Side-chain replacements in a minibinder designed against flavin reductase

The target is a flavin reductase from Burkholderiaceae.

Target sequence: MQNQFSAQELRRAFSCFATGVTVITGLNEDAQPVGITISSFNTVSLNPPLVLWSIGSQSDLCNCFRIGQKQLIHVLDINQKELALVFAKQLNKNSIQMEHRIEPSGLMRLANCLAYFECETVAVHEGGDHHIIVARVLSIEQDSDRHPLLFAQSQFNQLALDPEGSIK

Starting binder sequence: MRLTDPILISLFKELVEAGKDDEKHEEYQRLKAKIFKEAGITSQDDFLNLHAQYIYEPSEDYGAFQ

Here is the predicted structure of the unmutated complex.
């Protein structure tokens, strides 16, 4: 099948749609915490409370998010670019201080995030080279004093702020 | 700043490979310093922005940033 564009051209065009950045933590088959950086998070429904995100079909973590699996979605703060990079490629985590705790569920909870959604996968759909994870939101937490890490045009971005650090 | 310099792209490729091995932490730090010098940057924030561009544009697509 022929496309009029390369994968790189498509990714660049996708990035024109500004998003937040998330790290989603889950549990592997040995009940050990895992995590992955995702910018495809979006809202689905208020009643029932549903969100979605997608994961590459070749990811070793696909089985961690099957129907019934719990996950913790971390909406990253502007000061958490390093966390985004670590969980994107699982690169040198010794290069950062990763403040976290382990929840009673076994899920890793990263400190200092803008928002947290505790979720459970309720559906998985095929989406080409990705699986679309639909998850029910079980609990929420947010910190109104923090500001989102954004991703746009293939790079990190931030909201414009007034002199007191509030969003204009 | 946009990541267009082929020398920087090559340094980021080496940096990512070094970052996969915990025993190569010193090599990772040396490559990071070379990137700072080659790019003419002094802030960690500028480095992280270039690093994100490298992961997203010239490397293979993973689930990150999608």

The structures and binding outcomes described here are all computed predictions, not measurements.

The first candidate, Y62W, scores about level with the starting sequence, which remains the working design. Tyr62 lies in a binder loop and has no consistent contact with the target. The larger tryptophan cannot be placed reliably, so whether it reaches anything new is unknown.

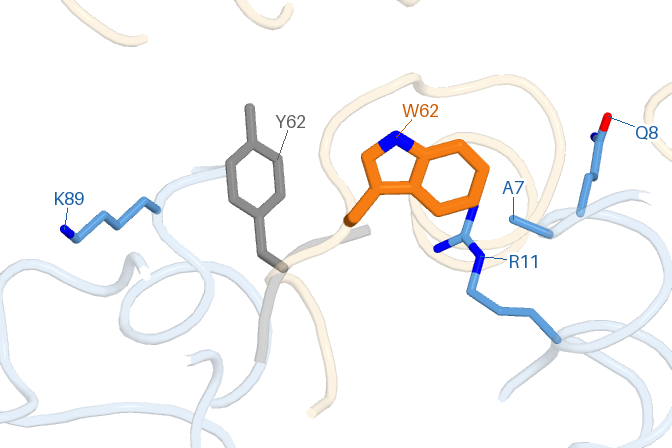
Y62W with target Gln8, Arg11 and Lys89, showing the old side chain in gray, the new one in orange and target residues in blue. Each close-up shows one of several predicted models, with close polar atoms joined by dashes; the discussion ignores those that don't recur across predictions.

Y56L is computed to be unfavorable and is dropped. Tyr56, in the binder's third helix, rests against target Arg11, Ser15, Phe151 and Ser154 and hydrogen-bonds to the Arg11 backbone. The position of the leucine is uncertain, but the missing ring and hydroxyl plausibly explain the decline.

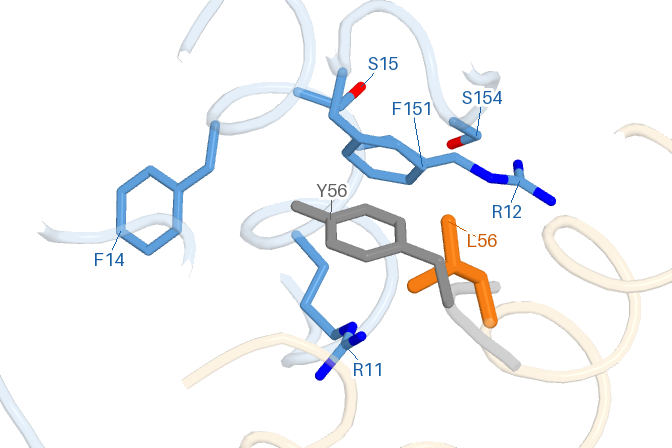
Y56L among target Arg11, Ser15, Phe151 and Ser154.

G19S makes no appreciable computed difference and is not kept. Gly19, in the binder's first helix, only grazes target Asn92, and the model does not settle where serine would sit.

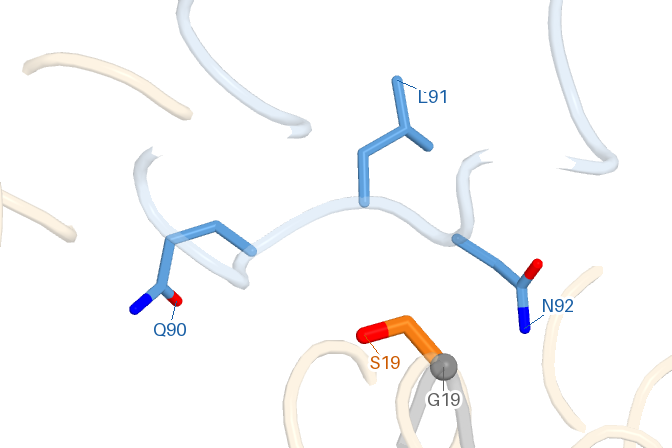
G19S beside target Gln90, Leu91 and Asn92.

L48K+N49F scores below the working design and is set aside. On the binder's third helix, Leu48 lies against target Lys81 and Glu82, while Asn49 hydrogen-bonds to that lysine. Neither new side chain has a dependable placement. A positive charge near Lys81 or the loss of the asparagine's hydrogen bond could be responsible, but the effects cannot be separated.

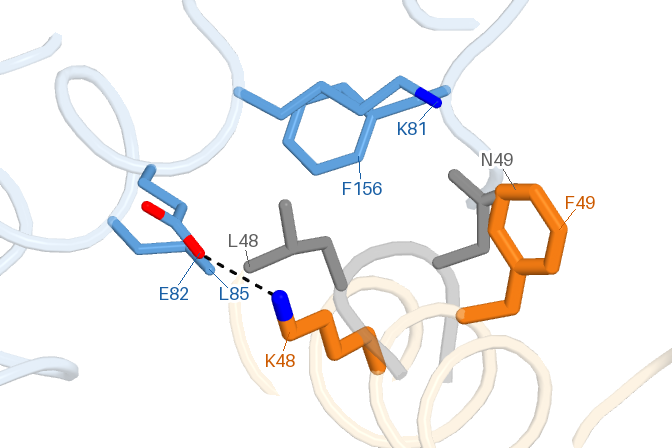
L48K+N49F with target Lys81, Glu82, Leu85 and Phe156.

With R2L the prediction is essentially unchanged, and arginine stays. Arg2, in the binder's N-terminal loop, hydrogen-bonds to the backbone of target Gln153. The leucine is not clearly located, but its side chain cannot form that bond, suggesting that the bond contributes little overall.

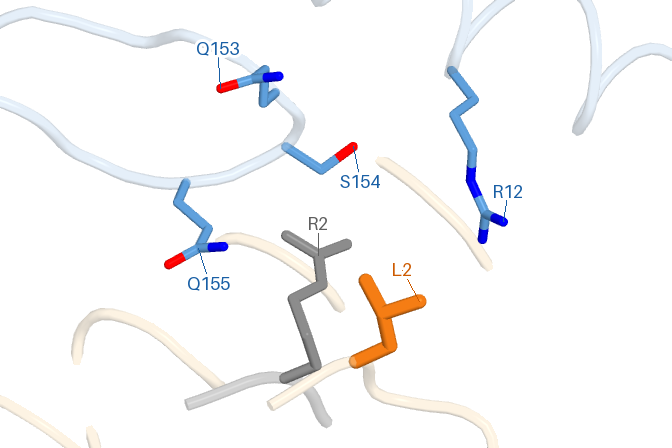
R2L near target Arg12, Gln153, Ser154 and Gln155.

G19A is computed to be favorable and becomes the working design. Where glycine only brushes target Asn92, alanine sits against target Leu91. Elsewhere, binder Asn49 gains a hydrogen bond to the backbone of target Phe156, and the binder backbone bonds to target Arg11 at Ala64 while releasing it at Glu57. A methyl group suits a leucine neighbor and favors a helix, which may explain why alanine helps where polar serine does not.

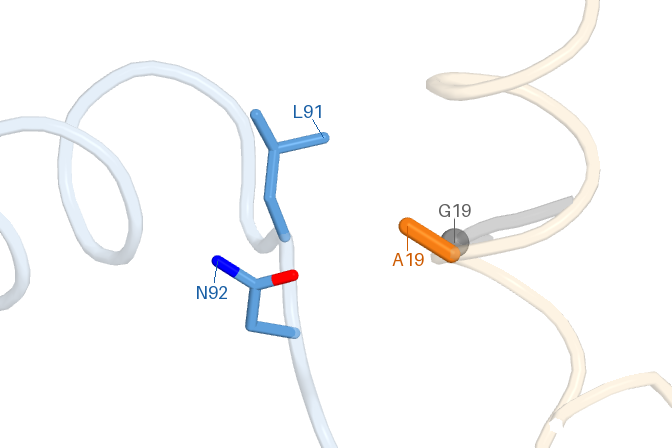
G19A next to target Leu91 and Asn92.

Y56L+Q66L scores below the new working design, and neither replacement is retained. Binder Leu56 still meets target Arg11, Phe151 and Ser154 and adds Arg12, but loses Ser15 and the hydrogen bonds to Arg11. At the binder's C-terminus, Gln66 hydrogen-bonds to target Ser40 and Gly56, whereas Leu66 leans on target Phe14 and His130. The whole binder also shifts. The new packing apparently does not repay the lost polar contacts, although the share of Q66L is unknown.

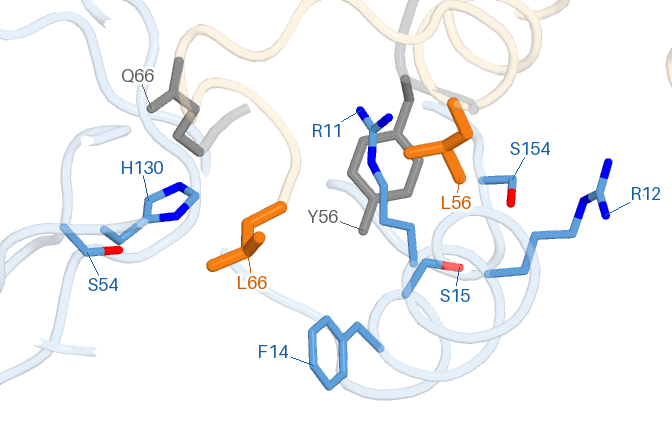
Y56L+Q66L with target Arg11, Arg12, Phe14, Ser15, His130 and Ser154.

The replacement D45N is computed to be unfavorable, so aspartate remains. Asp45, in the binder's third helix, forms a salt bridge with target Lys81. No trustworthy geometry emerges for asparagine, but since it is similar in size and neutral, the charge is probably what matters.

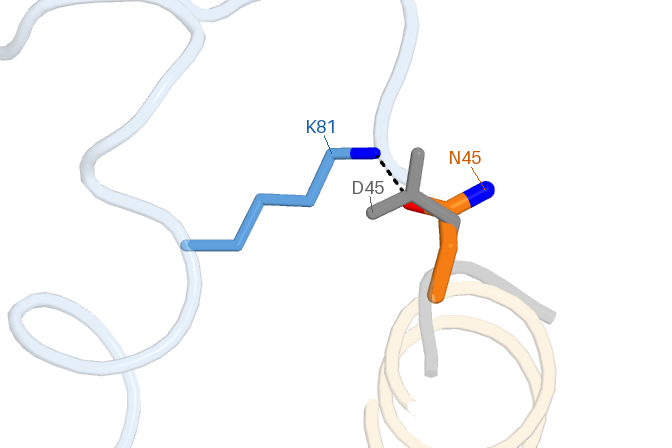
D45N opposite target Lys81.

I55N+Y56L scores far below the working design and is discarded. Binder Ile55, also in the third helix, contacts target Leu85 and Lys89, while its neighbor Tyr56 occupies the site around target Arg11 and Phe151. The new contacts are unresolved. The drop exceeds that of Y56L alone, hinting that a polar residue at 55 adds a penalty, although that earlier comparison uses the starting sequence.

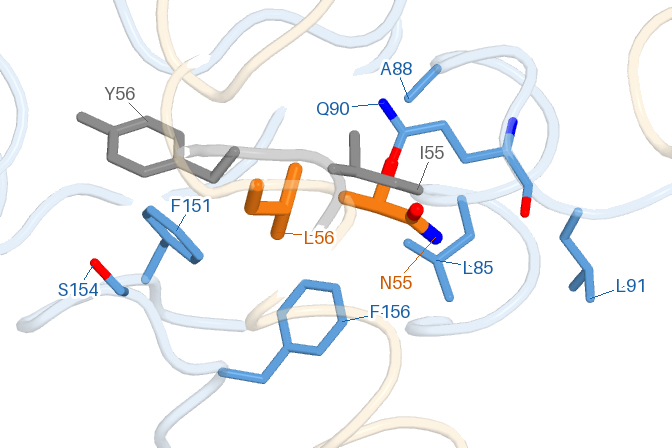
I55N+Y56L with target Leu85, Ala88, Phe151 and Ser154.

D22E is computed to be neutral and is not adopted. Asp22, in a binder loop, lies against target Lys93 and Asn94, while the longer glutamate only skims Asn92 and Asn94. With the charge preserved, the exact fit here seems to matter little.

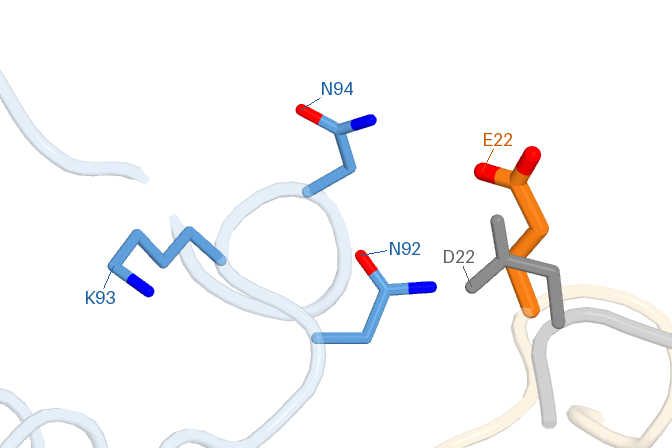
D22E alongside target Asn92, Lys93 and Asn94.

H51A+I55M scores far above the working design, and both replacements are carried forward. In the binder's third helix, His51 presses against target Leu85, which Ala51 scarcely reaches. Met55 keeps the isoleucine's target partners, Leu85 and Lys89. In addition, binder Val16 now meets target Lys89, and binder Asp22 hydrogen-bonds to target Asn92. Removing a bulky polar ring and supplying a flexible nonpolar chain may improve the fit around Leu85, but neither replacement can be credited alone.

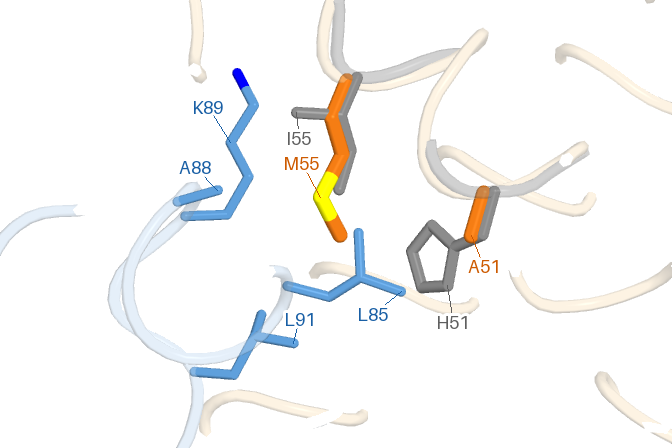
H51A+I55M with target Leu85, Ala88, Lys89 and Leu91.

A64Y is computed to be unfavorable and is left out. Ala64, in the binder's C-terminal loop, touches target Ala88 and hydrogen-bonds through its backbone to target Arg11. Tyrosine keeps only the Ala88 contact, and the backbone bond between binder Gln66 and target Ser39 disappears. The large ring may displace the tail, a cost that a new contact between binder Glu57 and target Gln8 does not appear to offset.

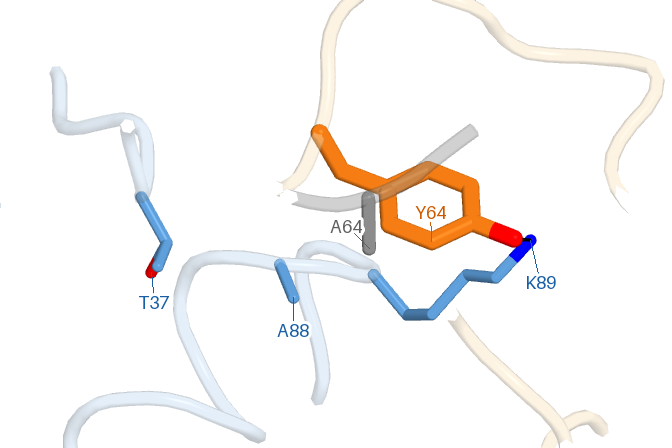
A64Y near target Thr37, Ala88 and Lys89.

Y56E scores far below the working design, which keeps its tyrosine. Glutamate touches target Phe151 and hydrogen-bonds to Ser154, but gives up Arg11 and Ser15. Binder Gln66 also loses its backbone pairing with target Ser39 and Ser40. Together with the leucine result, this suggests that the site prefers tyrosine's ring and hydroxyl to either aliphatic bulk or a negative charge, despite the nearby arginines.

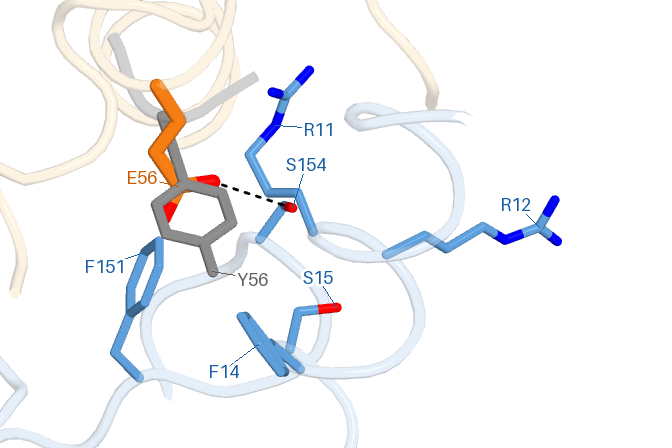
Y56E among target Arg11, Arg12, Ser15, Phe151 and Ser154.

P58Y is computed to be favorable and joins the working design. Pro58, at the end of the binder's third helix, has marginal contact with target Arg11, and tyrosine is similarly peripheral to target Gln8 and Arg12, so direct contacts do not explain the gain. Elsewhere, binder Ser59 gains a hydrogen bond to target Lys89, binder Asn49 and Gln66 settle against target Phe156 and Ile55 respectively, and binder Ala64 leaves target Ala88. Removing the rigid proline may allow the backbone to adjust.

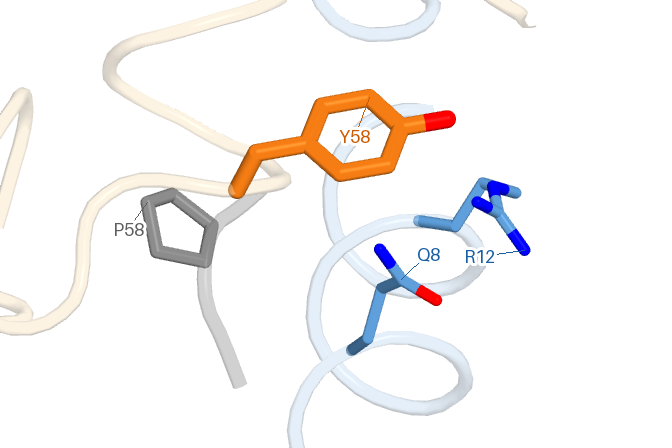
P58Y beside target Gln8 and Arg12.

M55D is computed to be strongly unfavorable, and methionine is retained. Aspartate abandons target Leu85 and Lys89 and instead contacts and hydrogen-bonds to target Gln90. Binder Val16 likewise moves from Lys89 to Gln90, binder Ala19 loses its backbone bond to target Asn92, and binder Lys20 parts from target Leu91. The new contacts apparently cannot replace nonpolar packing at 55, consistent with the candidate carrying asparagine there.

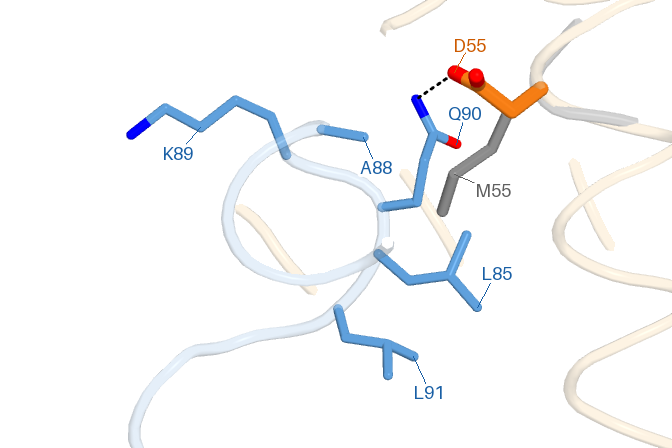
M55D with target Leu85, Lys89, Gln90 and Leu91.

Y62F scores on a par with the working design, which stays as it is. Binder Tyr62 by now lies against target Arg11, and phenylalanine does the same, so the hydroxyl seems dispensable.

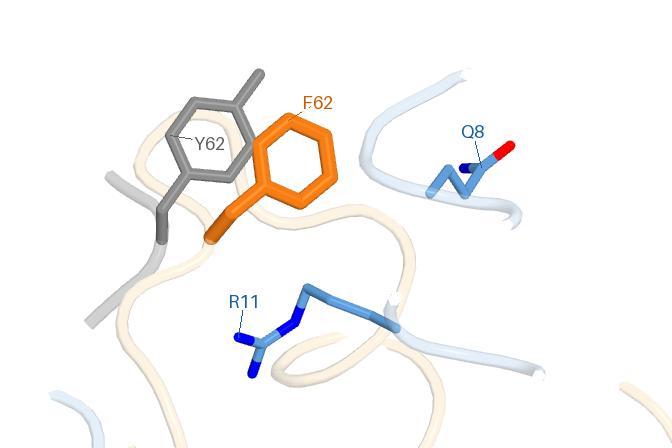
Y62F next to target Gln8 and Arg11.

The best design overall is G19A+H51A+I55M+P58Y. It scores far above the starting sequence, and its interface is predicted with confidence.

Final binder sequence: MRLTDPILISLFKELVEAAKDDEKHEEYQRLKAKIFKEAGITSQDDFLNLAAQYMYEYSEDYGAFQ

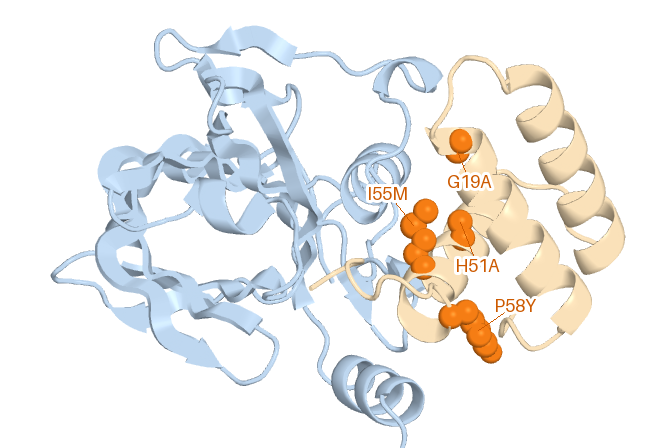
The final complex, with the target in pale blue, the binder in pale orange and side chains that differ from the start as orange spheres.

The predictions favor a binder whose third helix carries the interface, with tyrosine at 56 against target Arg11, Ser15, Phe151 and Ser154, and a negative charge at 45 facing target Lys81. Near target Leu85 and Lys89 they favor a nonpolar residue at 55, with methionine alongside alanine at 51 the best combination tried. Binder Leu48 and Asn49 are preferred to a lysine and phenylalanine pair, and tyrosine to proline at 58.

Outside that helix, the predictions favor alanine at 19 against target Leu91 and a small residue at 64. The latter belongs to a tail in which binder Phe65 lies among target Val21, Leu85, Phe151 and Phe156, and binder Gln66 pairs with the backbone of target Ser39 and Ser40. Binder positions 2, 22 and 62 tolerate the replacements tried. The changes to avoid, as computed, are a short polar or acidic side chain at 55, leucine or glutamate at 56, loss of the charge at 45 and a bulky ring at 64.